User: A histidine on a loop of this Filamin-A-like target meets both chains of an antibody Fv. What surrounds it?

Target: MPVFHSDASKVSSKGLGLKKAHPGRQNNFTINASQAGGNILYVGVYGPKGPCDEVSIKHIGHYNYNVNYVIKERGEHCLIVKWGEEHIPGSPFKVTT

Starting Fv: VH: QVQLVQSGAEVKKPGSSVKVSCKASGGSLSGSEVSWVRQAPGQGLEWMGWIVFINGWTNYAQKFQGRVIITADESSNTAYMELNSLKSEDTAVYYCAKTLDFEYKIPRVTETVSDGIWGQGTMVTVSS VL: DIVLTQTPLSLPVSLGDQASISCRSSQSFLHSDGDDYLHWYLQKPGQSPKLLIYKASNRASGVPDRFSGSGSGTDFTLKISRVEAEDLGVYFCSQDNYNGETTFGAGTKLELK

Co-folded model of the target and the binder:
Amino acid sequence: MPVFHSDASKVSSKGLGLKKAHPGRQNNFTINASQAGGNILYVGVYGPKGPCDEVSIKHIGHYNYNVNYVIKERGEHCLIVKWGEEHIPGSPFKVTT
Amino acid sequence: QVQLVQSGAEVKKPGSSVKVSCKASGGSLSGSEVSWVRQAPGQGLEWMGWIVFINGWTNYAQKFQGRVIITADESSNTAYMELNSLKSEDTAVYYCAKTLDFEYKIPRVTETVSDGIWGQGTMVTVSS
Amino acid sequence: DIVLTQTPLSLPVSLGDQASISCRSSQSFLHSDGDDYLHWYLQKPGQSPKLLIYKASNRASGVPDRFSGSGSGTDFTLKISRVEAEDLGVYFCSQDNYNGETTFGAGTKLELK
Repeated sequence: MPVFHSDASKVSSKGLGLKKAHPGRQNNFTINASQAGGNILYVGVYGPKGPCDEVSIKHIGHYNYNVNYVIKERGEHCLIVKWGEEHIPGSPFKVTT
Repeated sequence: QVQLVQSGAEVKKPGSSVKVSCKASGGSLSGSEVSWVRQAPGQGLEWMGWIVFINGWTNYAQKFQGRVIITADESSNTAYMELNSLKSEDTAVYYCAKTLDFEYKIPRVTETVSDGIWGQGTMVTVSS
Repeated sequence: DIVLTQTPLSLPVSLGDQASISCRSSQSFLHSDGDDYLHWYLQKPGQSPKLLIYKASNRASGVPDRFSGSGSGTDFTLKISRVEAEDLGVYFCSQDNYNGETTFGAGTKLELK
């Protein structure tokens, strides 16, 4: 397994999709890890009935990411965002519908 | 197909500022990172900085820190580069370019790559 | 800071020749996903650069298979198996990973003898 030297506390996040999601629609947020040291971005979206099927992660350059996800059910979702093995600031995010 | 169209050539005096626009057509820049790159006559390419279009995050090359401001206007699908305190050495063609992006979908692990897209360039001439 | 050194700076050829262009990095810029974000561009006179190769070895859409890229770590090569007239111009390598920045090589001018 690769070993990374990074600091998840230096990862920034922004976007309405960190707070609110609309079922059946694309929900968006962005990640800036350009100053955090290289690692792997992990995104998990978990609703009342289990994990979400539709997450798109786009590396848009220089460890910046554009993330879109789709939820299928109403109710509170948990959005987990990690840089390697560590939660970024704010994760786990509580996402309302 | 996405195209980047830049504003027209400009002639400027030393000490003034220039602001170059880069408008996308045929697609949105909102999910993209955009870079600005310049090329002095007969010279190579010099990266100036990038912007994450949707949220305005930027990073500038140290050489330009304090003189360059890169912005984006999501409503007009346009990026801007402003260079202040112009000198004759700033005479160059200024390009905007969409950074290549690579998309992965979960749980289906598929990777797609964007097109490499550059604007046509904007000649900025700085002379007294 | 990272420096990309291209050799040669000028490469005179006859049409039909094989051409080889080197890009050497002062240090590694390996992305955490395991790929080298090293790209090759061709700039023809009066035009903006056009992408040829991305991530060291992948041809961009519409690029003929006579173009190939190879290398890893700090040493990268662009090869043209049979130079055609439309291939003349300046070739640049770039990296867009290290330290949140993008770097370009100085360019290699492919020109007729």

Model: With each chain numbered sequentially, that is target H62, hydrogen-bonded by heavy-chain E33 and light-chain CDR3. Beside it, heavy-chain CDR3 pairs backbone to backbone with target V55, I57 and H59, while heavy-chain W50 and W57 cover neighbouring surface. These structures and the binding effects that follow may be plausible, but they are predictions, not measurements.

User: Call the running best the parent. What comes of heavy-chain I to V at position 106 with light-chain N to K at position 99?

Model: The modelled interaction is essentially unchanged, so the parent stays. Valine keeps isoleucine's backbone bond to target V55 and its contact with V55 and I57. Neither light-chain residue touches the target steadily.

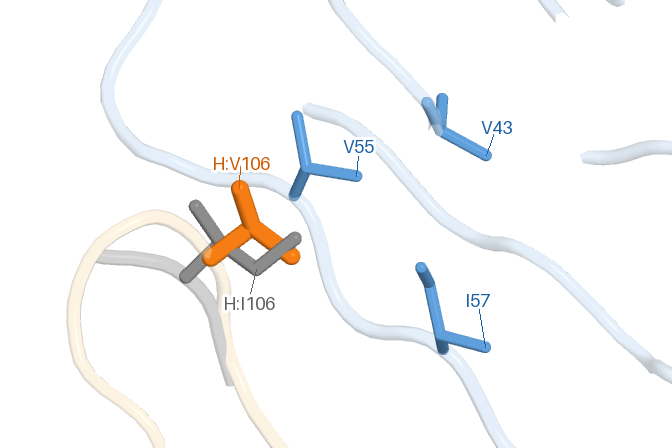
Heavy-chain I (gray) to V (orange) at position 106, with target V43, V55 and I57 in blue. Throughout, dashed lines are the polar contacts of just the one model drawn; only those that persist from model to model count as bonds in the text.

User: And heavy-chain E to D at position 33?

Model: The modelled interaction gets weaker. Aspartate still reaches target I60 and H62 but loses G61 and the hydrogen bond to N64, probably because it is one carbon shorter.

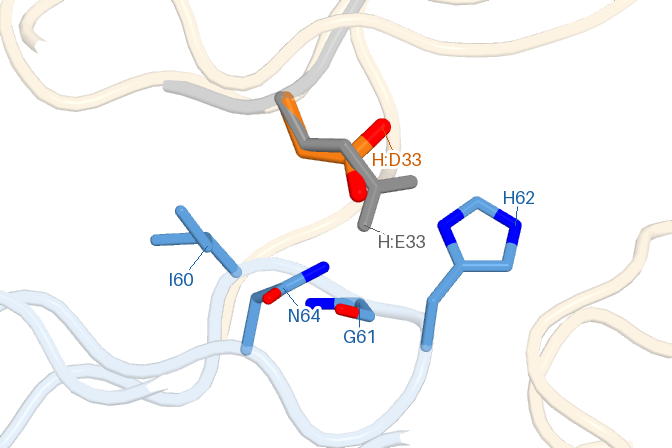
Heavy-chain E to D at position 33, beside target I60, H62 and N64.

User: What about heavy-chain I to Y at position 54 and L to N at position 100?

Model: The modelled interaction gets far weaker. Isoleucine grazes target N28 and T30, and leucine grazes H59 through G61. The variant cannot be placed reliably, so contacts cannot show which replacement hurts.

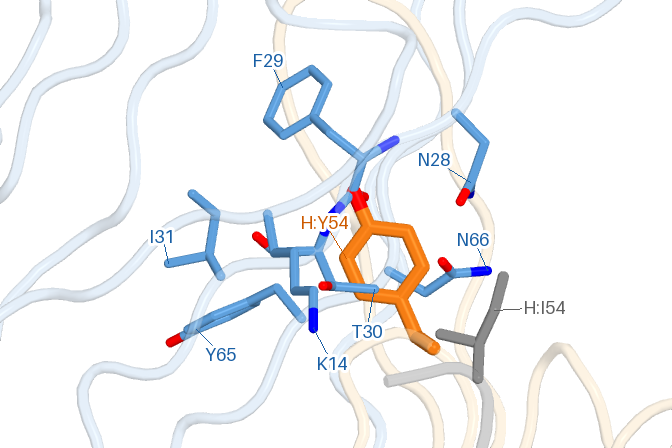
Heavy-chain I to Y at position 54, overlaid on the parent's pose near target N28 and T30.

User: Heavy-chain E to M at position 33?

Model: Predicted strength holds level. Methionine gives up glutamate's hydrogen bonds but lies against target I60, G61, H62 and N64. Given the aspartate result, reach seems to matter more than charge. The parent keeps glutamate.

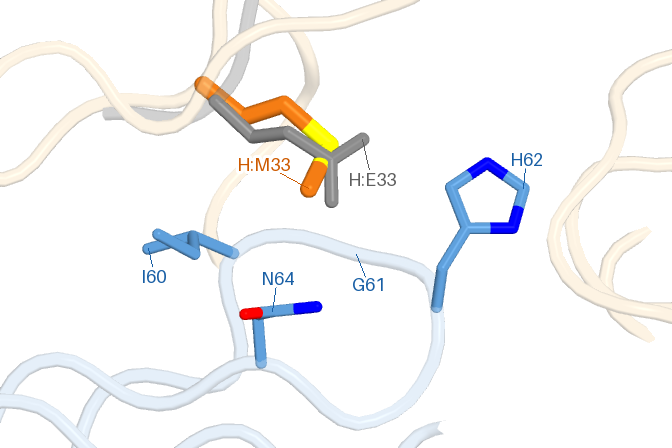
Heavy-chain E to M at position 33, with target I60, H62 and N64.

User: How do heavy-chain L to F at position 100 and Y to G at position 104 fare?

Model: Together they weaken the modelled interaction. Phenylalanine, like leucine, only skims the target. Glycine retains the backbone bond to target I57, but heavy-chain I106 loses its bond to V55. Glycine's flexibility may loosen the pairing, though this trial cannot isolate it.

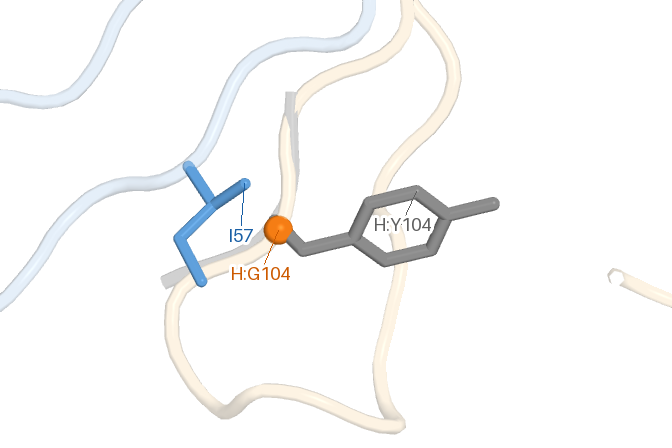
Heavy-chain Y to G at position 104, beside target I57.

User: Heavy-chain K to W at position 105, with light-chain D to K at position 96?

Model: A much weaker modelled interaction results. The parent's lysine rests against target S56, and its aspartate makes a backbone hydrogen bond to H62. The variant has no dependable placement, leaving the cause unclear.

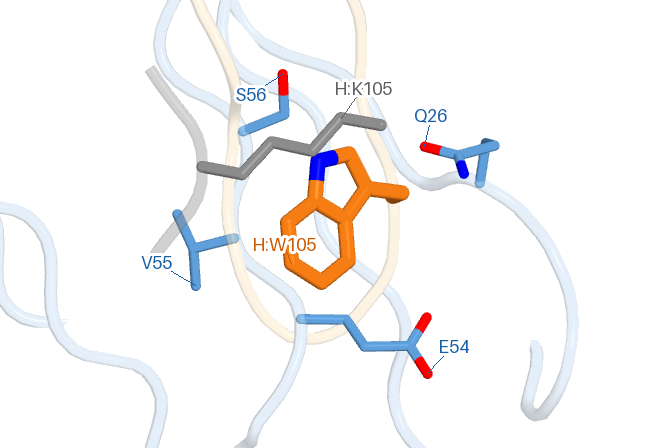
Heavy-chain K to W at position 105, overlaid on the parent's pose near target E54 and S56.

User: What about light-chain G to S at position 100 and T to E at position 102?

Model: Predicted binding hardly moves, and neither is kept. Serine adds a hydrogen bond to the backbone of target S34, while glutamate touches H62 without threonine's hydrogen bond. Gain and loss may cancel.

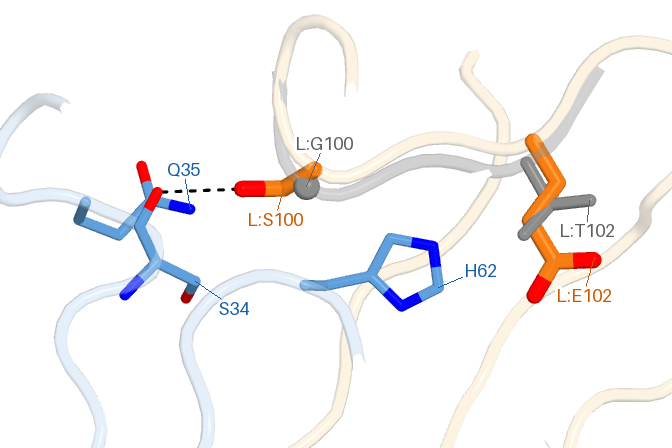
Light-chain G to S at position 100 and T to E at position 102, with target S34 and H62.

User: Heavy-chain W to K at position 50, plus Y to E at position 104?

Model: The modelled interaction becomes far weaker, with no trustworthy pose. In the parent, tryptophan covers target S34, H62 and N64, and tyrosine's backbone pairs with I57. Trading either ring for a charge could be responsible.

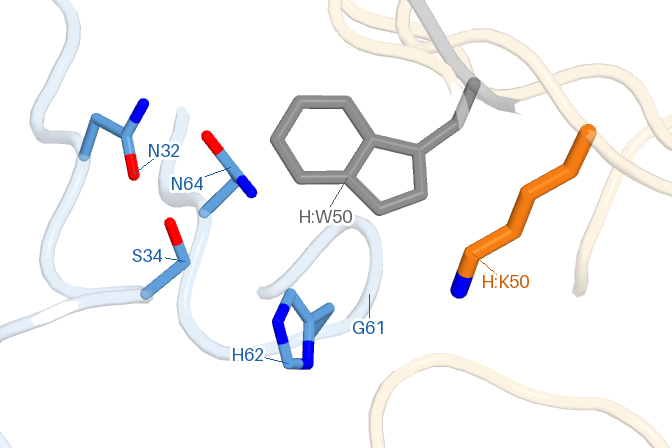
Heavy-chain W to K at position 50, near target S34, H62 and N64.

User: And heavy-chain N to L at position 55?

Model: The modelled interaction stays about level, so asparagine remains. Leucine exchanges the hydrogen bond to target T30 for packing against K14 and T30 and a backbone bond to K14, apparently an even trade.

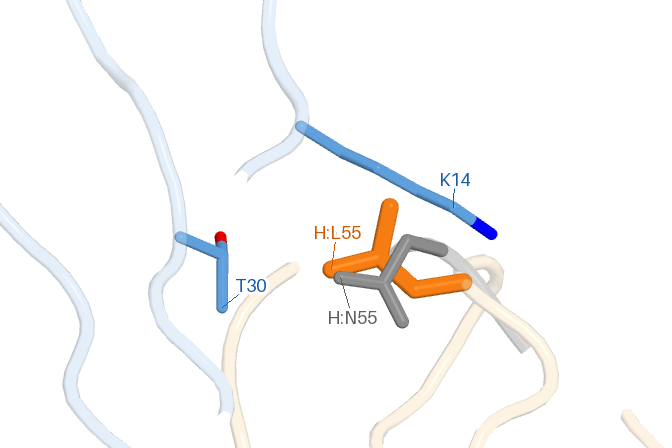
Heavy-chain N to L at position 55, beside target K14 and T30.

User: What follows from heavy-chain W to Y at position 50 and D to N at position 101?

Model: The modelled interaction gets weaker. The smaller ring still touches target H62 and hydrogen-bonds to N64, but loses S34. Neutral asparagine stays against target K58 and I60 without aspartate's salt bridge to K58. Either loss could matter.

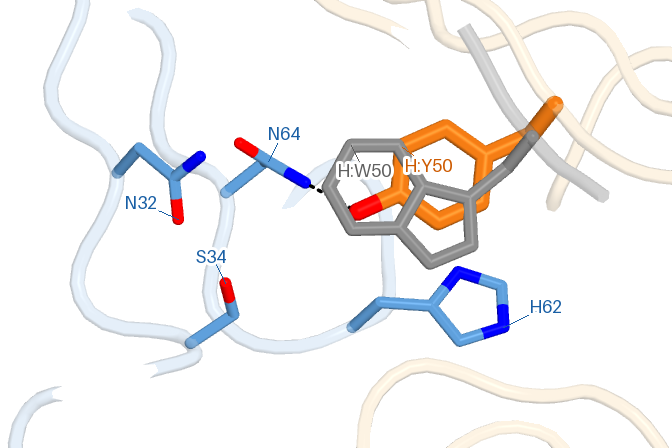
Heavy-chain W to Y at position 50, with target S34, H62 and N64.

User: Light-chain N to G at position 97?

Model: The modelled interaction gets stronger, and this becomes the parent. Glycine gives up most of asparagine's contact with target Y63, and light-chain H31 and S32 lose some contacts too. However, heavy-chain T99 now meets target I60 and G61, and heavy-chain F102 meets H59. Removing the side chain may let heavy-chain CDR3 settle closer.

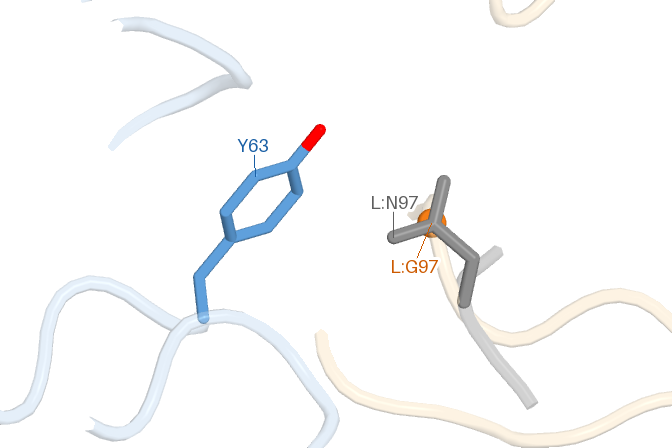
Light-chain N to G at position 97, beside target Y63.

User: How about light-chain S to D at position 28 and S to G at position 32?

Model: Predicted strength is much the same, and the parent stands. Position 28 has no lasting contact either way. Glycine drops serine's hydrogen bond to target N39, suggesting that bond contributes little.

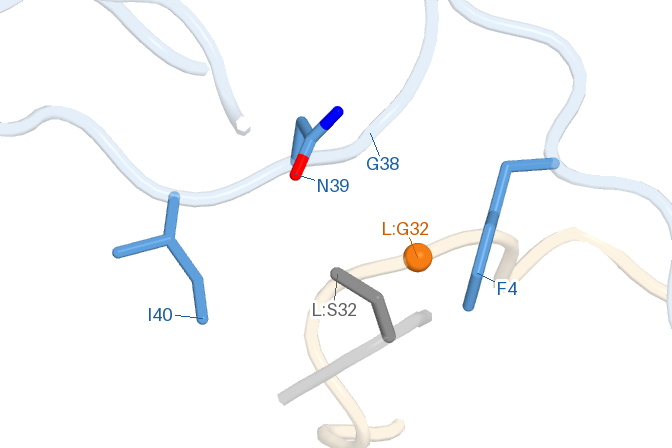
Light-chain S to G at position 32, near target G38, N39 and I40.

User: Heavy-chain E to N at position 33, with light-chain F to L at position 29?

Model: This pair makes the modelled interaction far weaker. Asparagine keeps only target I60, losing G61 and the bonds to H62 and N64, which again suggests insufficient reach. Light-chain position 29 stays off the target, but an indirect effect is possible.

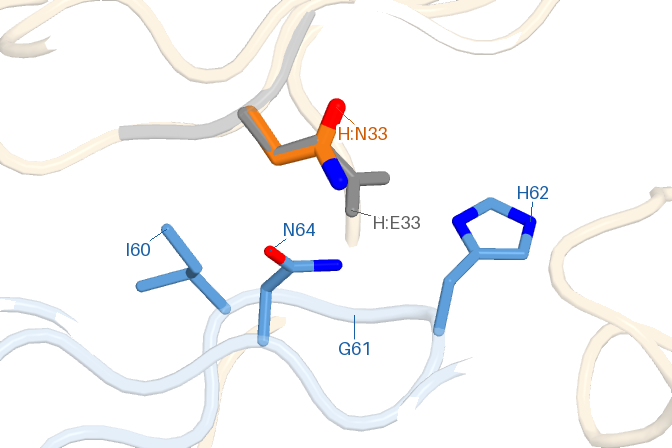
Heavy-chain E to N at position 33, with target I60, H62 and N64.

User: And heavy-chain V to T at position 52 with light-chain G to S at position 100?

Model: The modelled interaction weakens. Threonine keeps valine's contacts but brings a hydroxyl near nonpolar target I60. Serine bonds to target S34 without the backbone pairing glycine now has, and the contacts gained by heavy-chain T99 and F102 disappear. The earlier pair containing this serine is tolerated, but on another parent, so blame is uncertain.

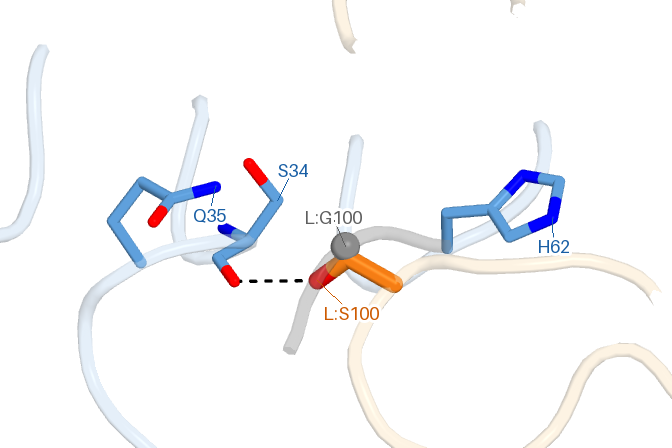
Light-chain G to S at position 100, near target S34, Q35 and H62.

User: What about heavy-chain L to Q at position 100 and P to K at position 107?

Model: The modelled interaction gets stronger, and both join the parent. Glutamine, like leucine, only brushes target H59 through G61. Lysine keeps proline's contact with target D53 and adds a backbone-to-backbone hydrogen bond. Proline restricts the backbone and lacks an amide hydrogen, so replacing it plausibly extends the strand pairing, although neither replacement is tested alone.

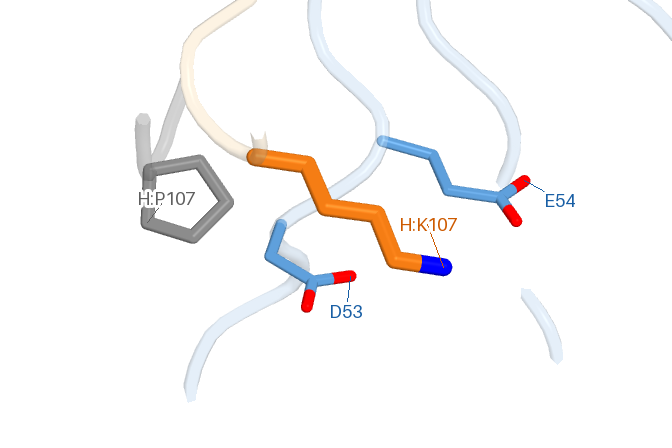
Heavy-chain P to K at position 107, beside target D53 and E54.

User: Heavy-chain F to I at position 102, with light-chain E to T at position 101?

Model: Predicted binding is about equal, so neither carries forward. Isoleucine loses the ring's packing against target H59 but preserves the backbone bond, perhaps the more important contact. Threonine, like glutamate, scarcely reaches target H62.

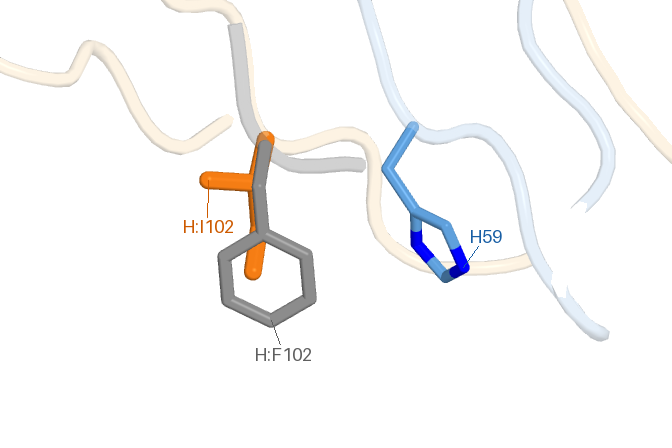
Heavy-chain F to I at position 102, beside target H59.

User: And light-chain S to G at position 32 alone?

Model: The modelled interaction holds steady, and serine stays. The hydrogen bond to target N39 again vanishes without evident cost.

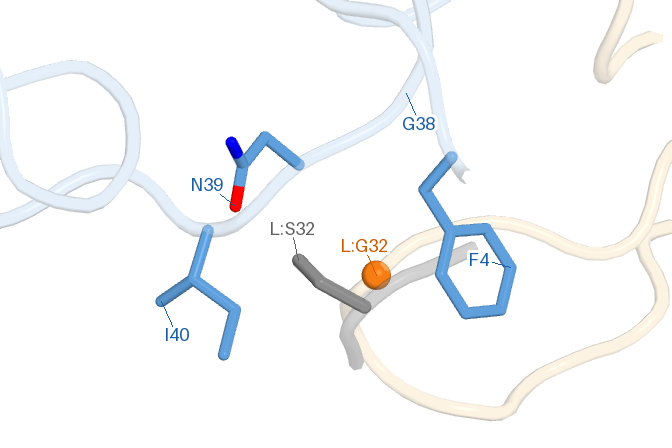
Light-chain S to G at position 32, with target F4, G38, N39 and I40.

User: Which design comes out best, and what does this target want?

Model: The best carries light-chain N to G at position 97, with heavy-chain L to Q at position 100 and P to K at position 107. Its modelled interaction is far stronger than the starting design's, and its interface is confidently predicted.

Final Fv: VH: QVQLVQSGAEVKKPGSSVKVSCKASGGSLSGSEVSWVRQAPGQGLEWMGWIVFINGWTNYAQKFQGRVIITADESSNTAYMELNSLKSEDTAVYYCAKTQDFEYKIKRVTETVSDGIWGQGTMVTVSS VL: DIVLTQTPLSLPVSLGDQASISCRSSQSFLHSDGDDYLHWYLQKPGQSPKLLIYKASNRASGVPDRFSGSGSGTDFTLKISRVEAEDLGVYFCSQDGYNGETTFGAGTKLELK

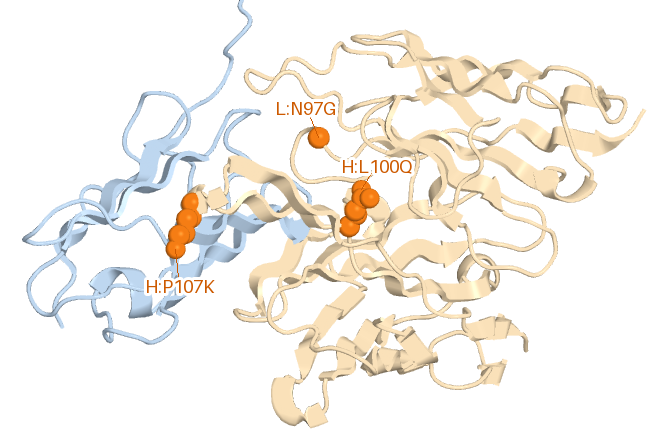
The final complex, with the target pale blue, the binder pale orange and the replaced side chains as orange spheres.

The predictions favor a heavy-chain CDR3 that pairs with target H59, I57, V55 and D53 through the backbones of positions 102, 104, 106 and 107. Smaller hydrophobic side chains seem tolerated at 102 and 106, whereas glycine at 104 and proline at 107 look less suitable, judging from paired replacements.

Around target I60, H62 and N64, they favor a long side chain at heavy-chain 33, glutamate or methionine, over a short polar one. Heavy-chain W50, V52 and D101 are worth retaining, though that evidence also comes from pairs, and heavy-chain W57 supplies a broad but untested aromatic contact. Near target Y63, glycine is preferred to asparagine at light-chain 97, while the light-chain S32 side chain appears dispensable. Avoid the combinations that lose a reliable pose: heavy-chain Y54 with N100, heavy-chain K50 with E104, and heavy-chain W105 with light-chain K96.